Substitutions in a nanobody modelled against a Mucilaginibacter protein

The target was a protein annotated as thymidylate synthase from an unclassified Mucilaginibacter, possibly a single domain of it.

Target sequence: MPNSTPQVFNPDTIIQRNESRFLASQLGTETVMMDMDSGDYLGINSVASDMWALLEQPIKVETLIKNMVEMYDVSEEVCRAEVDAFLPKMFAQNMLIVKDAA

Starting nanobody (VHH), numbered sequentially along the chain: QVQLVESGGGLVQAGGSLRLSCAASRSTFDFDVMGWYRQAPGKQRELVADITSGGRTNYADSVKGRFTIARDNAKNTAYLQMNSLKPEDTAVYYCNAAMGFRGGFSLWGQGTQVTVSS

Computed backbone of the complex, before any changes:
């Protein structure tokens, strides 16, 4: 079956971090995320690290947004816009697994 | 491994020009923002300029009108044209490429020295 079906992210979509492709680790005083296929890495800040941790278990997009709003004292409108823009990019980079649409 | 390759630094007289390049072509990531920060000895690292993949630019006040940032998305490379250089521009210039929520995923270059003699 083709794997190229466009992914839709709505509030009930259940997502989880893709640990078979990306592994977070400590490098000195910094946290990095490594793509296990390419060997490339990214530095991640505390915001990205918290988001990654929230994705350890399957979670609804709506729940992820609510948690981020509470943690960072940001308006729900801004946080939702940023999360909605970022999720498709994460998926395209194989950072996310989509479990089920609720 | 080096995912950001910086070049173009060096020694130049005041009033001169330099062009910095930052190639992220070895990286598999699709960065939302690329740009430069600079750090002079004993000072904090400061933003110089950045540019989004859509072409929106942002400049520090101290460089507006003198520096121009550009990006070639096909080559995954950013360029900083530095004109009318001043001794105060002397610093190590670091490329930064970032993506994700609040730019939370990023890479830094190793830095390139720019020295402007009076």
């Amino acid at each position: 079956m083709p794997n190229s079906t466009p992914q839709v992210f709505n509030p009930d979509t259940i997502i989880q971090r893709n640990e078979s492709r990306f592994l977070a680790s400590q490098l000195g005083t910094e946290t990095v995320m490594m793509d296990m296929d390419s060997g490339d890495y990214l530095g991640i800040n505390s915001v990205a690290s918290d988001m990654w941790a929230l994705l350890e278990q399957p979670i609804k997009v709506e729940t992820l947004i609510k948690n981020m709003v509470e943690m960072y004292d940001v308006s729900e409108e801004v946080c939702r816009a940023e999360v909605d823009a970022f999720l498709p990019k994460m998926f395209a980079q194989n950072m996310l697994i989509v479990k089920d649409a609720a | 491994q080096v995912q950001l390759v910086e070049s173009g630094g060096g020694l130049v007289q005041a009033g001169g020009s330099l062009r910095l390049s930052c190639a992220a072509s070895r990286s598999t990531f699709d960065f939302d923002v690329m740009g430069w920060y600079r750090q002079a000895p004993g000072k904090q690292r400061e933003l110089v300029a950045d540019i989004t993949s859509g072409g929106r630019t942002n400049y520090a006040d101290s460089v507006k009108g003198r520096f121009t940032i550009a990006r070639d998305n096909a080559k995954n490379t950013a360029y900083l044209q530095m004109n009318s250089l001043k001794p105060e521009d002397t610093a190590v210039y670091y490329c930064n490429a970032a993506m994700g929520f609040r730019g939370g995923f990023s890479l830094w270059g190793q830095g390139t020295q720019v020295t402007v003699s009076s």

All structures and binding outcomes described here were computed, and none was measured.

1. S106N, in CDR3, gave a poorer predicted binder than the starting design. S106 had formed a backbone-to-backbone hydrogen bond with G43, on a strand of the target. Asparagine can make the same bond, so this contact did not explain why the design could not be placed reliably. The starting design remained the running best.

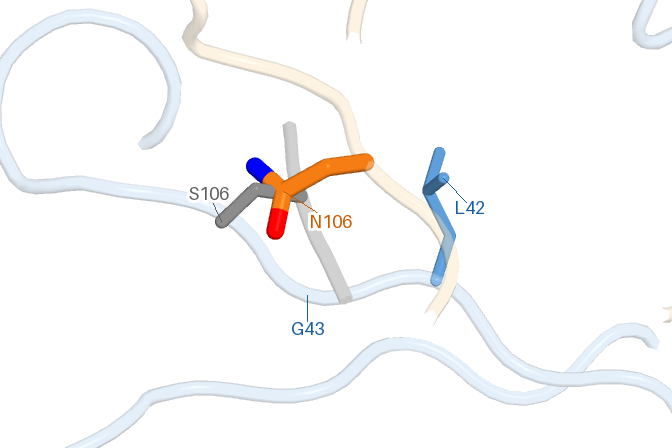
S106N near target L42 and G43, with the old side chain in gray, the new one in orange and target residues in blue. In every panel, a dashed line is a polar contact in that particular model; the text goes by what most predictions agree on, which may be fewer bonds.

2. With R26K+F29I in CDR1, predicted affinity fell. R26 had only grazed target D40, whereas F29 had rested against target L42 and M95. Lysine kept the charge, and isoleucine stayed hydrophobic but lacked the broad ring. Weaker packing was a possible cause, although the complex was uncertain and the substitutions were not separated.

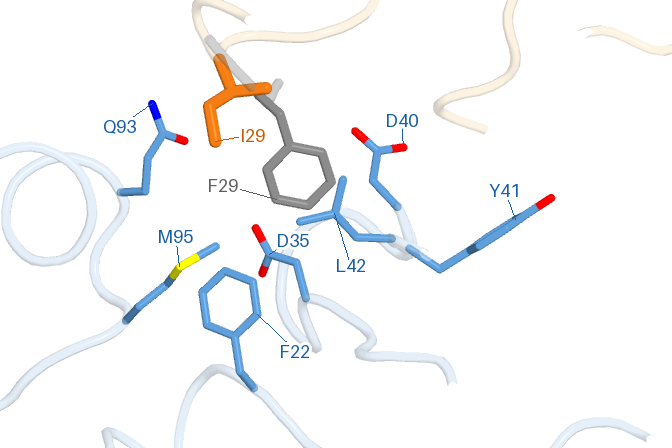
F29I overlaid on the earlier pose, near target residues including L42, Q93 and M95.

3. The modelled interaction weakened with G104A+F105V in CDR3. The backbone of G104 had bonded to that of target N45, and F105 had lain among target M33, L42, I44, A48 and F86. No dependable binding mode emerged. Alanine may have restricted the loop, or the short, branched valine may have left the hydrophobic patch underfilled.

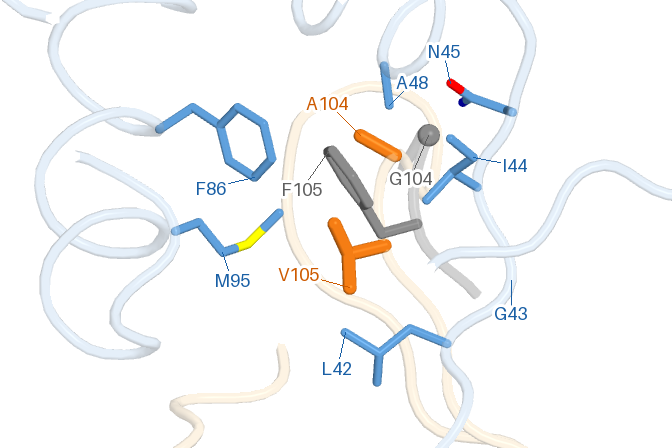
G104A+F105V beside target L42, I44, N45, A48 and F86.

4. R26G+F31L, both in CDR1, made a poorer predicted binder. R26 had been marginal to the interface, and F31 had made no consistent contact with the target. Lost contacts therefore offered little explanation for the unresolved pose, though a change in the shape or flexibility of CDR1 was conceivable.

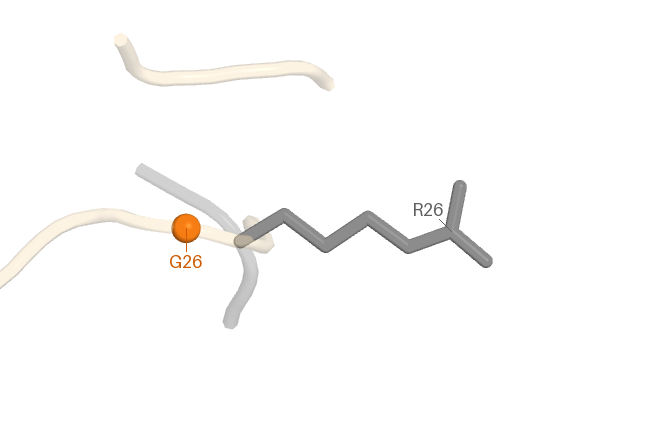
R26G overlaid on the earlier pose, with no target residue near enough to be drawn.

5. Predicted affinity dropped with G100W+F101H in CDR3. G100 had just reached target F86, while F101 had nestled against target V47, M68, C79, E82 and V83. The design found no well-defined position on the target. Tryptophan added considerable bulk and histidine brought polarity to a mostly nonpolar site, and either could have been responsible.

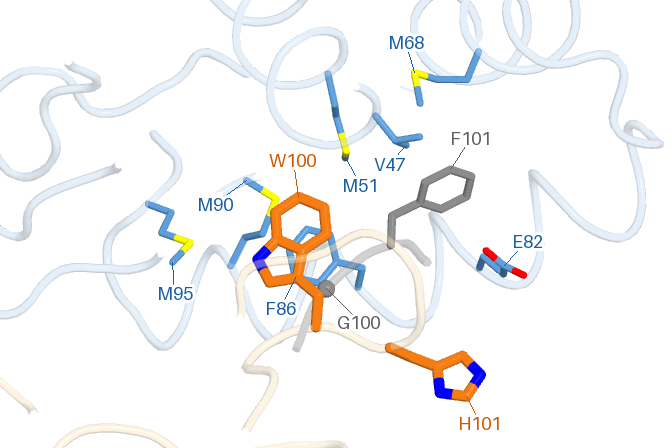
G100W+F101H overlaid on the earlier pose, near target V47, M68, E82 and F86.

6. F101K alone also weakened the modelled interaction. It replaced the ring lying against target V47, M68 and V83 with a flexible, charged chain, and the complex became uncertain despite the nearby acidic target E82. Together with design 5, this suggested that the site preferred a hydrophobic side chain.

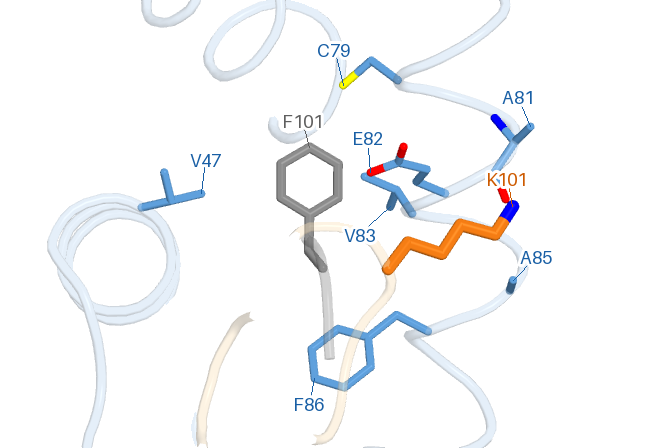
F101K overlaid on the earlier pose, near target V47, C79, E82 and V83.

7. The F105Y+S106R design was a poorer predicted binder. Tyrosine added a hydroxyl to the ring that had sat among target L42, I44 and F86, and arginine put a long, charged chain at the position bonded to target G43. Burying the hydroxyl may have been costly, but without a reliable pose neither substitution could be singled out.

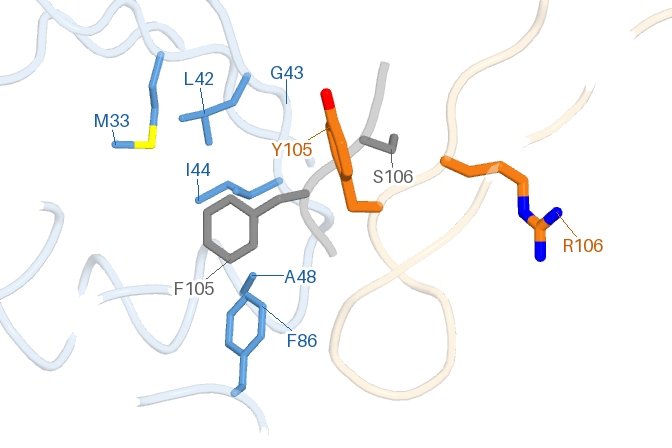
F105Y+S106R beside target M33, L42, G43, I44 and F86.

8. F105L raised predicted affinity and became the running best. The nanobody shifted on the target: L105 still touched target L42 and F86, but exchanged M33, I44 and A48 for K89 and M95. Nanobody Q1 gained hydrogen bonds to target R21, D35 and S38. Meanwhile, nanobody Q3 lost its bond to the target Y41 backbone, F29 left target L42, and D32 lost its salt bridge to target K89. Leucine, nonpolar but smaller than phenylalanine and longer than valine, apparently allowed a better overall fit.

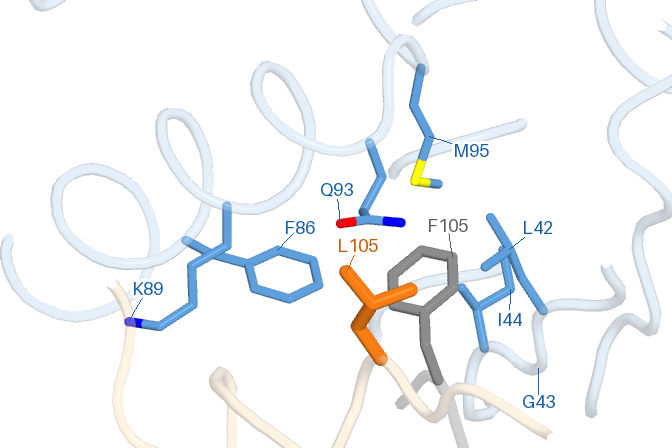
F105L among target L42, I44, F86, K89 and M95.

9. Adding M99W in CDR3 lowered predicted affinity. M99 had leaned against target K89, and the tryptophan design could not be positioned with confidence. The large, rigid indole may have been hard to accommodate in the loop as it then stood, but the single contact did not establish a cause.

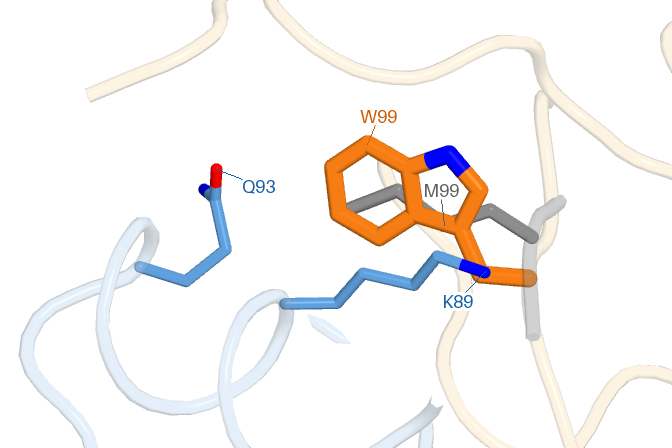
M99W beside target K89 and Q93.

10. With R102Y+G103L in CDR3, the modelled interaction became much stronger, and both were carried forward. R102 had formed a salt bridge with target E82, whereas Y102 lay against E82 and hydrogen-bonded through its backbone to target N45. G103 had scarcely contacted N45, but L103 filled a pocket between helices, lined by target V47, A48, M51, E82, V83 and F86. Nanobody G104 gained a further bond to N45, while F101 gave up target V47 and M51, and Q1 lost a bond to target D40. Burying the leucine was a plausible source of the gain, although neither substitution was tested alone.

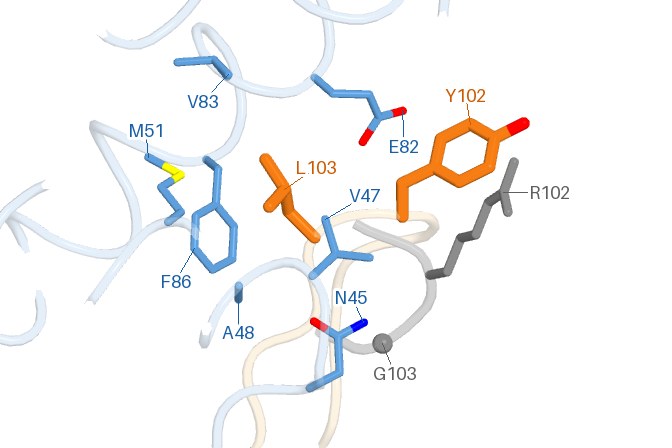
R102Y+G103L with the old binder overlaid on the new pose, near target N45, V47, M51, E82 and F86.

11. Predicted affinity fell sharply with L103K+L105F, and no trustworthy pose remained. Lysine introduced a charge where L103 had filled the largely nonpolar pocket, which was probably unfavorable. Phenylalanine replaced the leucine against target L42 and F86, reversing the gainful substitution of design 8, so it may also have contributed.

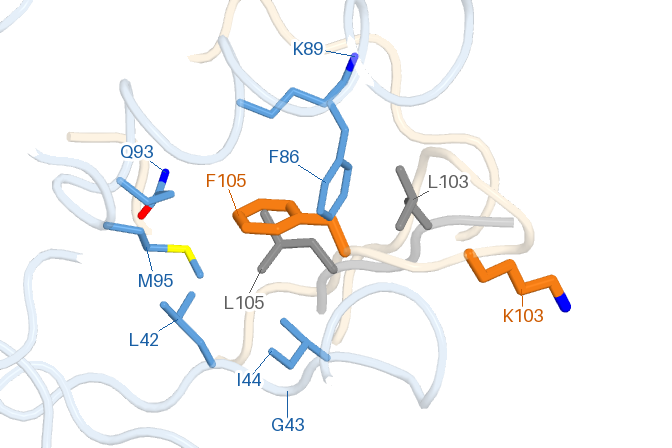
L103K+L105F, with target residues including L42, I44, F86 and M95.

12. L107Y, in CDR3, produced a much poorer predicted binder. Like leucine, tyrosine contacted target L42 and Q93, and it added a hydrogen bond to Q93. Nanobody Y102 also reached target V47. However, Q1 lost its bond to target S38, and Q3 lost both its bond and its packing with target D40. The larger ring may have displaced the nanobody's N-terminus, at a cost that the new contacts did not repay.

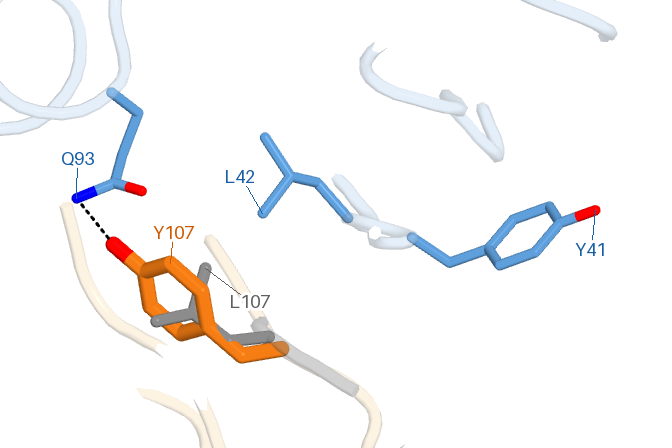
L107Y beside target Y41, L42 and Q93.

13. The modelled interaction was also far weaker with L105Q+L107W. Both leucines had touched target L42, with L105 also meeting F86 and L107 meeting Q93. Glutamine put a polar amide on a hydrophobic surface, and tryptophan added bulk where tyrosine had already fared badly. The pose was unresolved, and the two effects could not be distinguished.

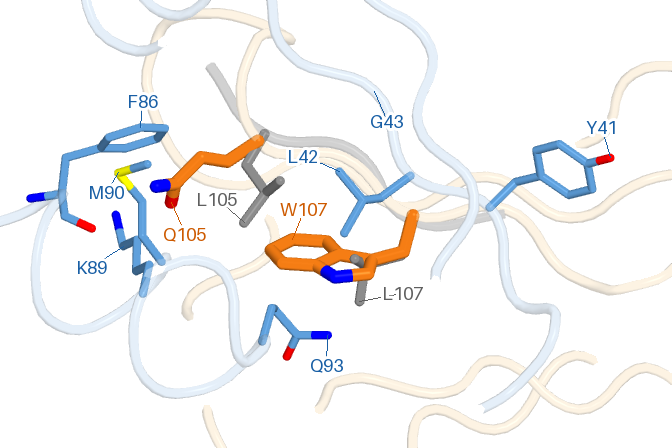
L105Q+L107W overlaid on the earlier pose, near target L42, F86, K89 and Q93.

14. M99W, this time made on design 10, gave a better predicted binder and became the running best. W99 kept the methionine's contact with target K89 and extended to Q93 on the same helix. Nanobody Y102 gained contact with target V47, and L105 with target I44 and M95, while F29 lost target A92. The same substitution had lowered predicted affinity in design 9, which suggested that the indole fitted only once R102Y+G103L had reshaped or anchored the loop.

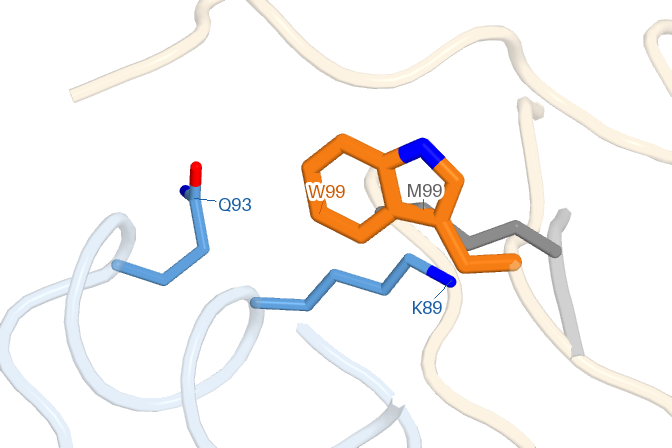
M99W next to target K89 and Q93.

15. Predicted affinity rose with R26M+S106N, and the pair was retained. Neither arginine nor methionine at position 26 made lasting contact with the target. N106 preserved the serine's hydrogen bonds to the target G43 backbone and also lay closely against that residue, while nanobody Q1 lost its bond to target D35. The added contact may have helped, but S106N alone had been unfavorable in design 1. The difference could have come from R26M or from the substitutions accumulated since.

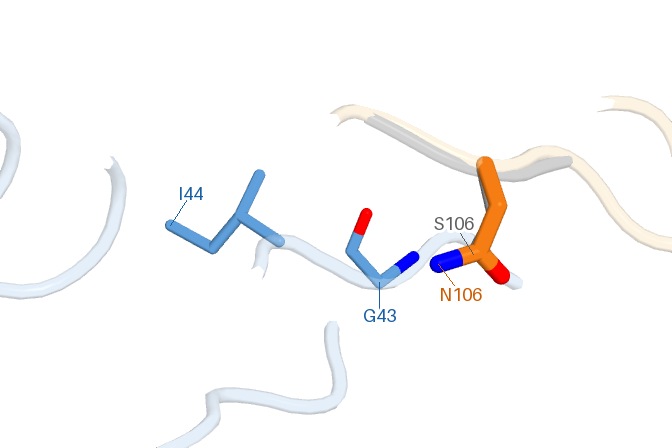
S106N alongside target G43 and I44.

16. L103H made a far poorer predicted binder, with no reliable placement on the target. L103 had occupied the pocket formed by target V47, A48, M51, E82, V83 and F86, where a flat, polar imidazole was probably a poor match. As a single substitution, this showed most directly how much the modelled complex depended on position 103.

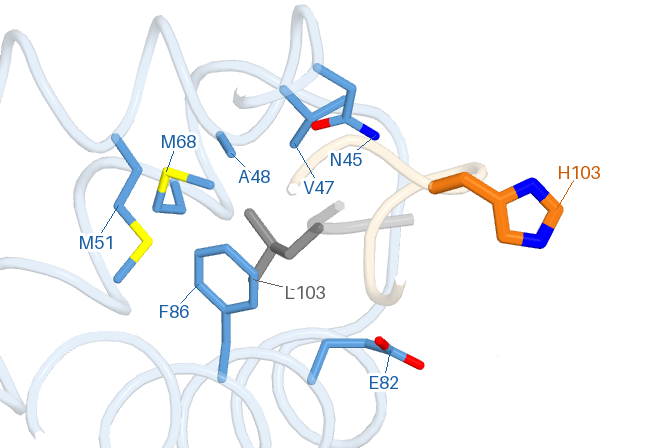
L103H overlaid on the earlier pose, near target V47, A48, M51, E82 and F86.

The best design overall was design 15, which carried R26M+M99W+R102Y+G103L+F105L+S106N. It was a much better predicted binder than the starting nanobody, and its interface was modelled with confidence.

Final sequence: QVQLVESGGGLVQAGGSLRLSCAASMSTFDFDVMGWYRQAPGKQRELVADITSGGRTNYADSVKGRFTIARDNAKNTAYLQMNSLKPEDTAVYYCNAAWGFYLGLNLWGQGTQVTVSS

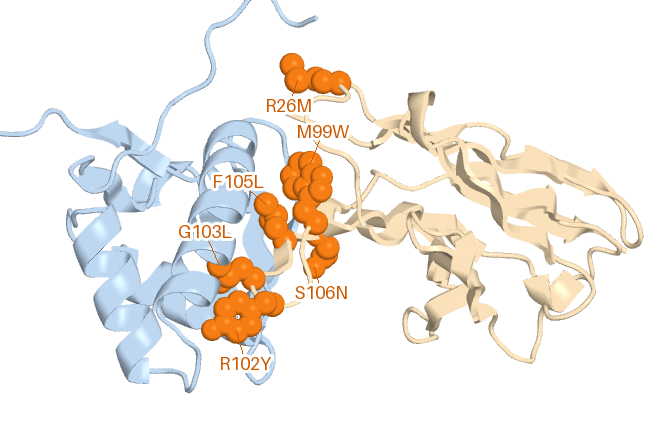
The final complex, with the target in pale blue, the nanobody in pale orange and the side chains that differ from the start as orange spheres.

The predictions favored a binder whose CDR3 combined hydrophobic packing with backbone pairing. Leucine at 103 suited the pocket between the target's helices, and leucine at 105 covered target L42, I44, F86, K89 and M95. A third leucine, at 107, lay against target L42 and Q93. The backbones of nanobody F101, Y102 and G104 bonded to target N45, while N106 paired with target G43 and framework W108 with target Y41.

Aromatic residues were accommodated around this core, with nanobody Y102 against target V47 and E82, F29 against target P88 and K89, and W99 against target K89 and Q93. The polar N-terminus supplied further hydrogen bonds, from Q1 to target R21, S38, D40 and N94, from the V2 backbone to target Q93, and from Q3 to target D40.

The predictions argued against polar or charged side chains at nanobody position 103 and, in the starting pose, at 101. They also disfavored aromatic rings at 107 and, less cleanly, alternatives to leucine at 105. Preserving the N-terminal contacts appeared to matter more than adding a hydrogen bond at 107. Tryptophan at 99 and asparagine at 106 were favored only in designs that already contained Y102, L103 and L105, so neither should be assumed to help in another setting.